# Minibinder variants against UPF0102 protein Mpe_A3766

Target, Mpe_A3766 from Methylibium petroleiphilum: MVTTKAVGDGGEDRALAYLLRAGLKLVERNYRVAGGPRVRGGEIDLVLRDRDGTLVFVEVRTRATRSHGGAAATVSGVKQQRIVRAARHYLMRFASPPPCRFDVVAIEGEHIAWLRAAFDAS

Starting design, a 63-residue minibinder: MSEYERLFKEFVDIQMDIKGSDQEERIVQALKEKLSDYNYEEQIEILKRKLRNYKTLYKLLNQ

This is the structural model for those sequences.
């Protein structure tokens, strides 16, 4: 039986393949920080390195297109904060953390839109 | 000072804060070498991109 994980990762796999062809290198997938009673958790779909060593945190969005233009690429403030929290925790592993950015990969049917530095940690 | 000169200096200042101000000449030379194959407007865009990514890091670290 094919697991739901394998079927559900189709868009994420396409996003990863796209970013690898663009010259980024995969560091980790599906990084998660568990929440607790007093603390919200977070998650990052993909963590990669750009050629210049920049650490790239990627959110993959695979929504159906209905001619909303860039609406499928929009990440809500709540979701952005979850990604930012996870990135902050991820950086604790470094003695000298590298420069960073947050990218979005939006997949609409056959089209992939890569939005570099789509939001920051504000 | 020009936009180029401001961006270049800002990046060098960041690198000196990280690596030490006694490393200024090495930092400047390394940056010039990295930029040497690009035209003026490309160099501006590269510097802007480098600075933005450090600013993102600093926001993450200072929260």
């Amino acid at each position: 039986m094919v697991t739901t994980k394998a079927v559900g990762d189709g868009g994420e796999d396409r996003a990863l393949a796209y970013l690898l062809r663009a010259g980024l290198k995969l560091v980790e997938r599906n990084y998660r920080v568990a929440g607790g009673p007093r603390v919200r958790g977070g998650e990052i779909d993909l963590v990669l390195r750009d050629r210049d060593g920049t650490l790239v945190f990627v959110e993959v969005r695979t929504r159906a297109t209905r001619s909303h233009g860039g609406a499928a690429a929009t990440v809500s403030g709540v979701k952005q904060q979850r990604i930012v929290r996870a990135a902050r925790h991820y950086l604790m592993r470094f003695a000298s953390p590298p420069p960073c950015r947050f990218d979005v990969v939006a997949i609409e049917g056959e089209h992939i839109a890569w939005l570099r530095a789509a939001f920051d940690a504000s | 000072m020009s936009e180029y000169e401001r961006l270049f200096k800002e990046f060098v200042d960041i690198q000196m804060d990280i690596k030490g101000s006694d490393q200024e000449e090495r930092i400047v030379q390394a940056l010039k070498e990295k930029l040497s194959d690009y035209n003026y407007e490309e160099q501006i865009e590269i510097l802007k991109r480098k600075l933005r990514n450090y600013k993102t890091l600093y926001k993450l670290l200072n929260q």

The site centres on a proline-rich target loop (Pro97, Pro98, Pro99) that leads into a strand carrying Cys100 and Phe102. Around these lie the target's helix residues Ala87, Arg88 and Leu91, strand residue Thr54, and loop residues Ala117, Asp120 and Ala121. The starting design meets this largely nonpolar surface with its third helix and C-terminal residue.

All structures and binding changes here are computed predictions, and none is confirmed by measurement. Each round makes replacements in the running best, which at first is the starting design.

## Round 1: p.Asn53Gln + p.Leu57Lys + p.Leu61Phe

These replacements all fall in helix 3. Binder Asn53 lies against target Thr54, Pro99 and Cys100, with a backbone-to-backbone hydrogen bond to Cys100. Binder Leu57 covers target Pro97 through Cys100, and binder Leu61 touches Pro97.

Relative to the running best, the set is predicted to make a much poorer binder. No reliable bound pose emerges. A charged lysine on the nonpolar proline patch is a plausible cause, though the other replacements may contribute.

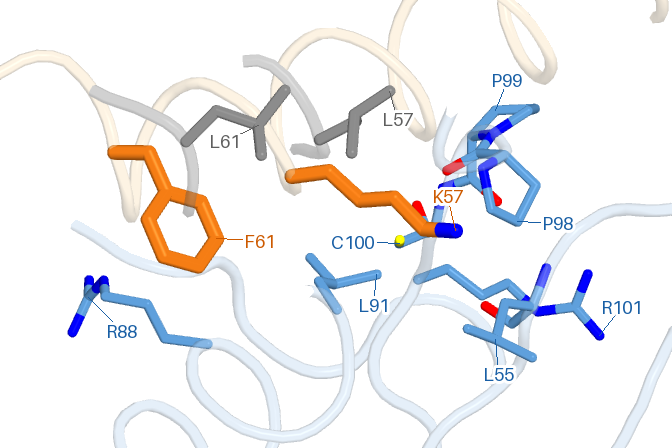
Binder p.Leu57Lys and p.Leu61Phe near target Leu91, Pro98, Pro99 and Cys100, with old side chains gray, new ones orange and target residues blue. The close-ups each come from a single predicted structure, whose polar contacts are dashed; the text follows the consensus of the predictions, so the two can differ.

## Round 2: p.Tyr54Phe + p.Leu57Val + p.Gln63Asn

Binder Tyr54, in helix 3, rests on target Pro99 near binder Leu57, while the terminal Gln63 touches target Arg88.

Against the target, this form is expected to perform far worse than the running best, and its placement is uncertain. Each replacement trims a side chain, which may loosen the fit, but their effects cannot be separated here.

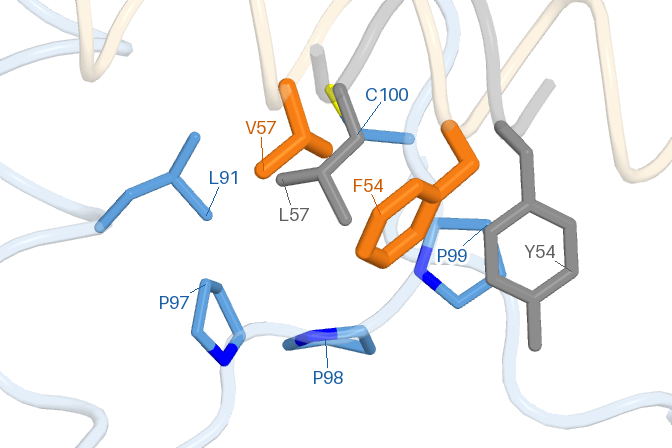
Binder p.Leu57Val and p.Tyr54Phe with target Leu91 and Pro97 through Cys100.

## Round 3: p.Arg52Phe

Binder Arg52, in helix 3, leans on target Ala117.

The binder carrying p.Arg52Phe underperforms the running best by a wide margin in predicted binding. It has no dependable pose. A rigid ring may fit poorly where a flexible, charged chain can lie partly in water.

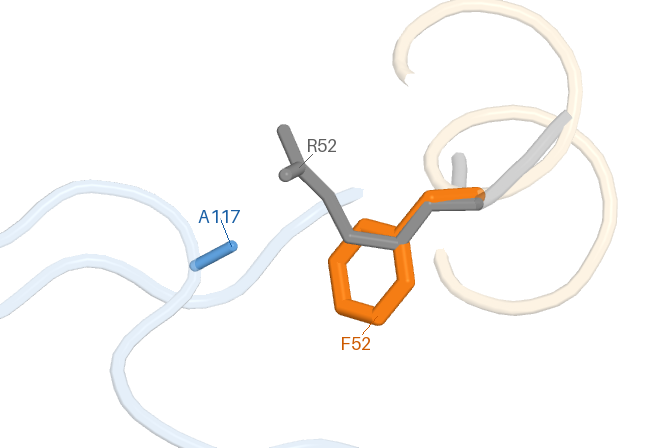
Binder p.Arg52Phe overlaid beside target Ala117.

## Round 4: p.Lys59Arg + p.Leu60Lys + p.Leu61Phe

Late in helix 3, binder Lys59 forms a salt bridge with target Asp120. Binder Leu60 nestles among target Ala87, Leu91, Cys100, Phe102 and Ala121, and its backbone hydrogen-bonds to Arg88. Binder Leu61 meets target Pro97.

Relative to the running best, these replacements make a far poorer binder in the model, with no settled position on the target. Burying a charge in the nonpolar pocket around position 60 is the likeliest cost, although it is not tested alone.

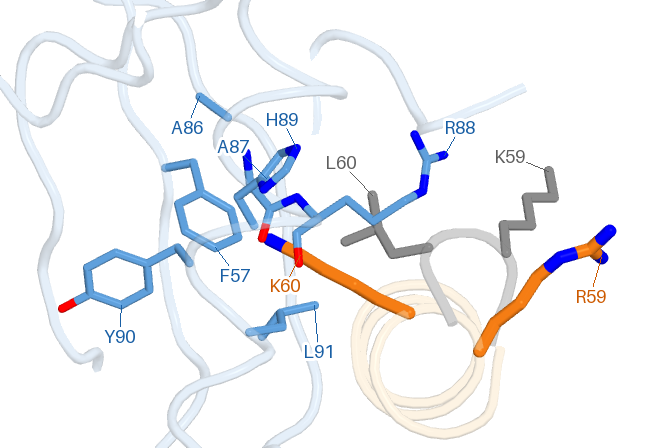
Binder p.Leu60Lys and p.Lys59Arg overlaid near target Phe57, Ala87, Arg88 and Leu91.

## Round 5: p.Leu35Ile + p.Asn53Asp + p.Tyr54Phe

Binder Leu35, in helix 2, has no lasting target contact. Binder Asn53 pairs with the backbone of target Cys100, and binder Tyr54 touches target Pro99.

This form is computed to perform much worse than the running best. It cannot be placed reliably, so contacts do not show whether the new charge, the lost hydroxyl or the branched residue in helix 2 is responsible.

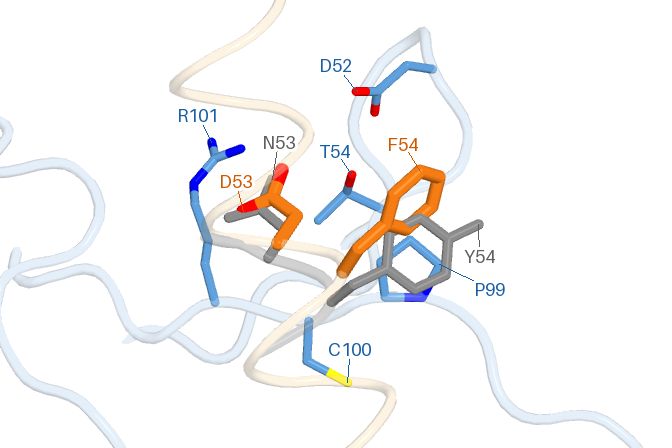
Binder p.Asn53Asp and p.Tyr54Phe overlaid near target Asp52, Thr54, Pro99 and Cys100.

## Round 6: p.Tyr54Lys

Binder Tyr54, which sits against target Pro99, is now replaced alone.

The binder carrying p.Tyr54Lys is predicted to fall far short of the running best, and no clear pose results. Aromatic rings stack well on proline, and lysine probably cannot supply that flat face.

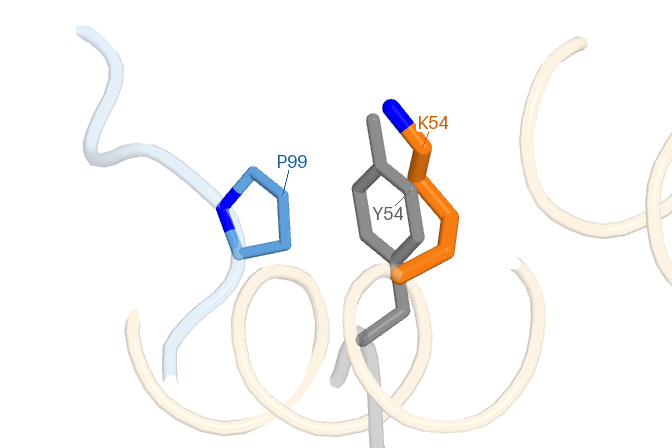
Binder p.Tyr54Lys overlaid beside target Pro99.

## Round 7: p.Lys19Tyr

Binder Lys19 lies in helix 1 and makes no persistent contact with the target.

Relative to the running best, p.Lys19Tyr gives a much poorer predicted binder. The pose becomes uncertain, and the contacts do not explain why.

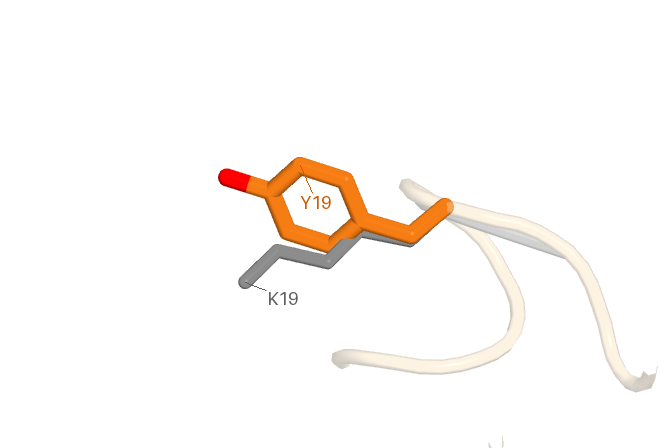
Binder p.Lys19Tyr, with no target residue near enough to draw.

## Round 8: p.Lys59Tyr

Binder Lys59 pairs its positive charge with target Asp120.

Against the target, the p.Lys59Tyr form is expected to perform on a par with the running best, and it is not carried forward. The tyrosine lies against target Ala121 and Ser122. This packing may roughly repay the lost salt bridge.

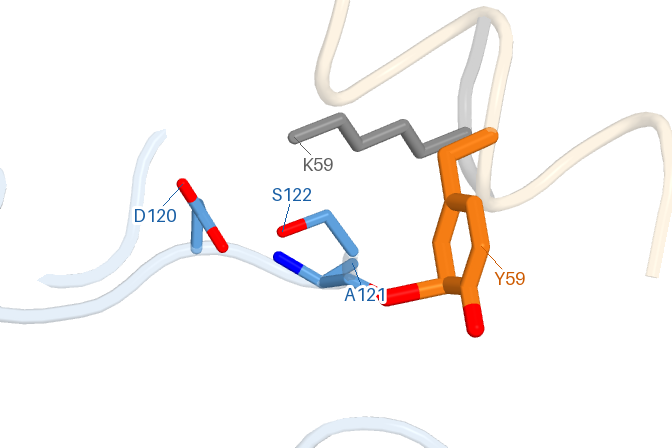
Binder p.Lys59Tyr with target Asp120, Ala121 and Ser122.

## Round 9: p.Gln63Asn

Binder Gln63, just beyond helix 3, rests against target Arg88.

The binder carrying p.Gln63Asn greatly underperforms the running best in modelled binding, and lacks a trustworthy pose. The shorter amide may reach Arg88 less well, though that hardly explains so large a drop. Round 2 includes this replacement, so its result need not reflect the other two.

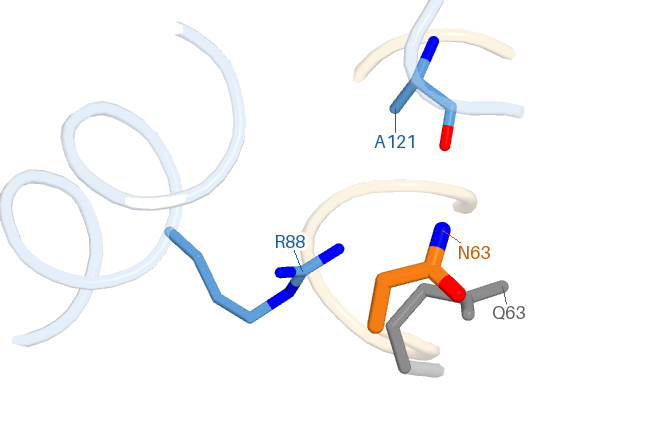
Binder p.Gln63Asn overlaid near target Arg88 and Ala121.

## Round 10: p.Tyr54Trp + p.Leu57Tyr + p.Gln63Glu

Binder Tyr54 and Leu57 both lie on the target's proline loop, and binder Gln63 meets target Arg88.

Relative to the running best, the combination is predicted to make a far poorer binder. No well-defined complex results. Larger rings may crowd the prolines, and any attraction between glutamate and Arg88 appears insufficient, but no single replacement can be blamed.

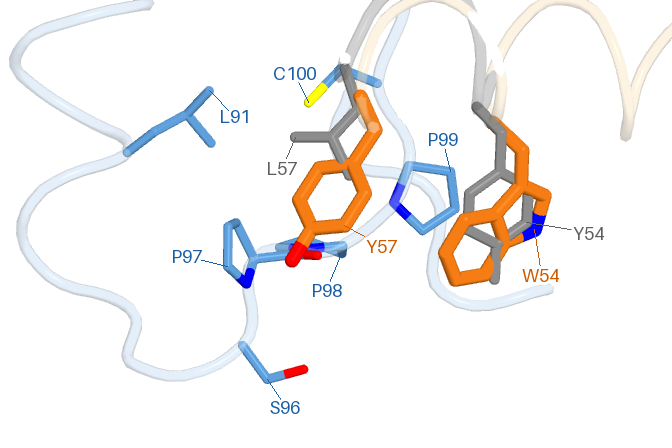
Binder p.Leu57Tyr and p.Tyr54Trp overlaid near target Leu91 and Ser96 through Cys100.

## Round 11: p.Asp17Lys + p.Lys19Tyr + p.Ser36Lys

Binder Asp17 and Lys19 are in helix 1, and Ser36 is in helix 2. None touches the target consistently.

This form is computed to perform better against the target and becomes the running best. Binder Tyr19 hydrogen-bonds to the backbone of target Pro97, and binder Leu57 now also reaches target Leu91. Neither new lysine makes a steady contact.

Because p.Lys19Tyr alone fares badly in round 7, the gain seems to need one or both lysines. They may alter the binder's charge balance or helix arrangement so that the tyrosine can engage, but the contacts do not show how.

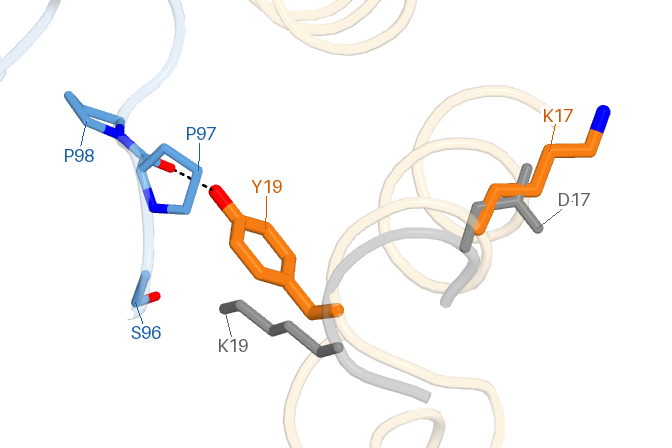
Binder p.Lys19Tyr and p.Asp17Lys with target Ser96, Pro97 and Pro98.

## Round 12: p.Asn53Asp

In the new running best, binder Asn53 still touches target Thr54, Pro99 and Cys100 and pairs with the Cys100 backbone.

The binder carrying p.Asn53Asp is predicted to underperform the running best severely, with no reliable pose. Aspartate has nearly the shape of asparagine, so the likely problem is a negative charge in a partly buried spot. The same cost may contribute in round 5.

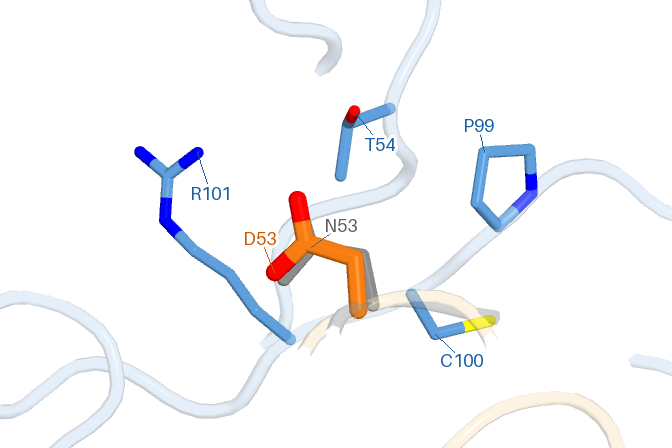
Binder p.Asn53Asp overlaid near target Thr54, Pro99, Cys100 and Arg101.

## Round 13: p.Tyr19Leu + p.Arg52Met + p.Gln63Asp

Binder Tyr19 hydrogen-bonds to target Pro97, while binder Arg52 and Gln63 touch target Ala117 and Arg88, respectively.

Relative to the running best, this set makes a much poorer binder in the model, and its position is unresolved. A leucine side chain cannot form the tyrosine's hydrogen bond, which may matter, but positions 52 and 63 are also sensitive in rounds 3 and 9.

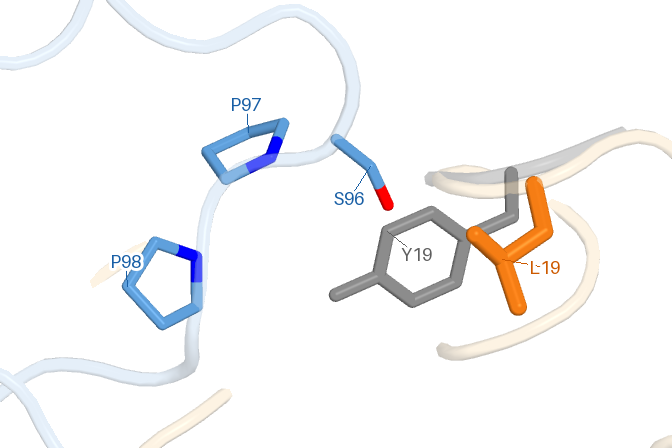
Binder p.Tyr19Leu overlaid near target Ser96, Pro97 and Pro98.

## Round 14: p.Leu57Ala

Binder Leu57 fills the space among target Leu91, Pro97, Pro99 and Cys100.

Against the target, the p.Leu57Ala form is expected to perform far worse than the running best. Alanine only grazes those residues and Pro98. Binder Tyr19 loses its hydrogen bond, and binder Lys59 its salt bridge. Binder Leu60 trades packing against target Ala87 for Arg88, and binder Leu61 picks up target Leu91. The bulk of Leu57 probably both covers the nonpolar patch and holds the binder in register.

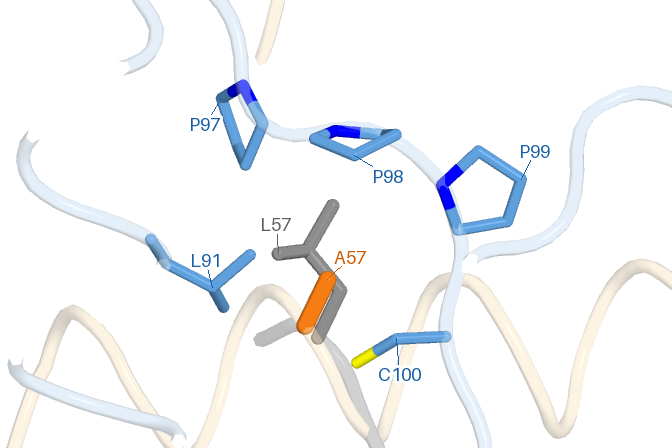
Binder p.Leu57Ala with target Leu91 and Pro97 through Cys100.

## Round 15: p.Gln29Lys

Binder Gln29 sits in helix 2 with no regular target contact.

The binder carrying p.Gln29Lys about matches the running best in predicted binding, and the replacement is not kept. The lysine also stays out of the interface, which probably explains the tolerance.

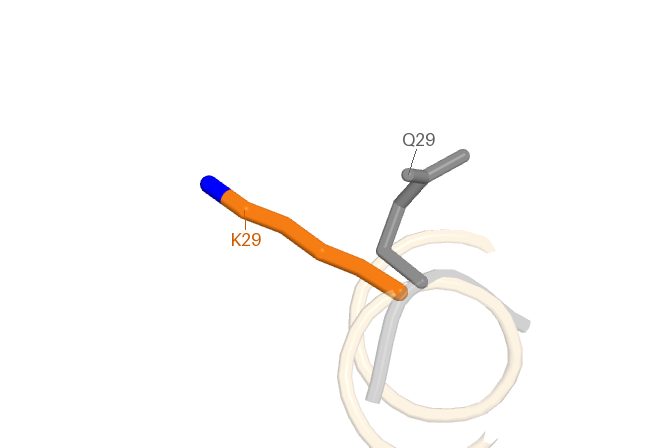
Binder p.Gln29Lys, with no target residue close enough to appear.

## Round 16: p.Phe11Ile

Binder Phe11 belongs to helix 1 and has no sustained contact with the target.

Relative to the running best, p.Phe11Ile is predicted to make a better binder, and it is carried forward. Isoleucine makes no steady target contact either, so the effect is presumably indirect, perhaps through the packing of the binder's own helices.

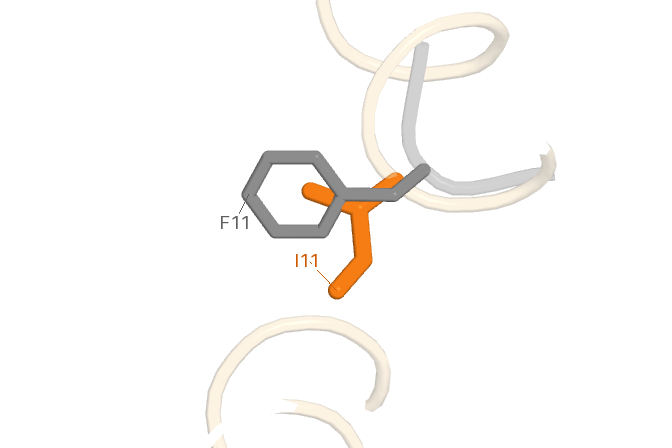
Binder p.Phe11Ile, with no target residue within drawing range.

## Round 17: p.Ile11Val + p.Gln23Met + p.Ala30Glu

Binder Ile11 in helix 1, and Gln23 and Ala30 in helix 2, all lie outside the interface.

This form is computed to perform on a par with the running best, which stays unchanged. The new residues gain no lasting target contacts. These positions appear to tolerate them, although opposing effects could cancel.

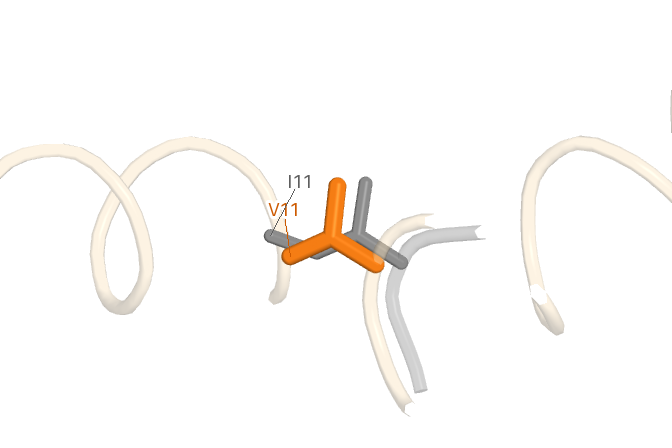
Binder p.Ile11Val, with no target residue near enough to show.

## The overall best design

The overall best is the round 16 design, which carries p.Phe11Ile + p.Asp17Lys + p.Lys19Tyr + p.Ser36Lys. It is predicted to bind far better than the starting design, and its interface is modelled with confidence. Helix 3 keeps its starting sequence, while binder Tyr19 touches target Ser96 and hydrogen-bonds to the Pro97 backbone.

Final sequence: MSEYERLFKEIVDIQMKIYGSDQEERIVQALKEKLKDYNYEEQIEILKRKLRNYKTLYKLLNQ

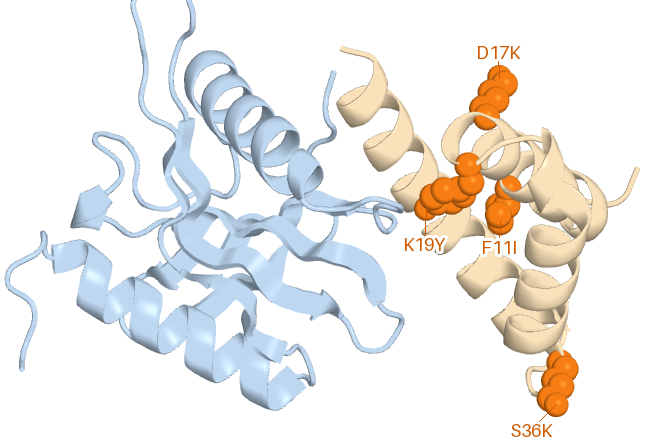
The whole final complex, with the target pale blue, the binder pale orange and side chains that differ from the start as orange spheres.

## What this target wants from a binder

The predictions favor a helix that lays leucines on the nonpolar surface formed by the target's proline loop, Leu91, Cys100 and Phe102. Binder Leu57 and Leu60 form the centre, with Leu61 beside them on target Pro97. Alanine at 57 is strongly disfavored. Other replacements of these leucines, including lysines, occur only in combinations, all with much weaker predicted binding.

Around that centre, the predictions favor a neutral Asn53 where the binder's backbone pairs with target Cys100, an aromatic Tyr54 on target Pro99, and Arg52 beside target Ala117. Binder replacements to avoid are aspartate at 53, lysine at 54, phenylalanine at 52 and asparagine at 63, even though Gln63 is not among the final design's contacts. Binder position 59 is more forgiving, accepting either a salt-bridging lysine or a packing tyrosine.

The predicted gains come from outside helix 3. Binder Tyr19 offers a hydrogen bond to the proline loop, but is favored only in the company of Lys17 and Lys36, whose roles are not separated. Isoleucine is preferred to phenylalanine at binder position 11, which suggests that residues away from the target can affect how well the binding face is presented.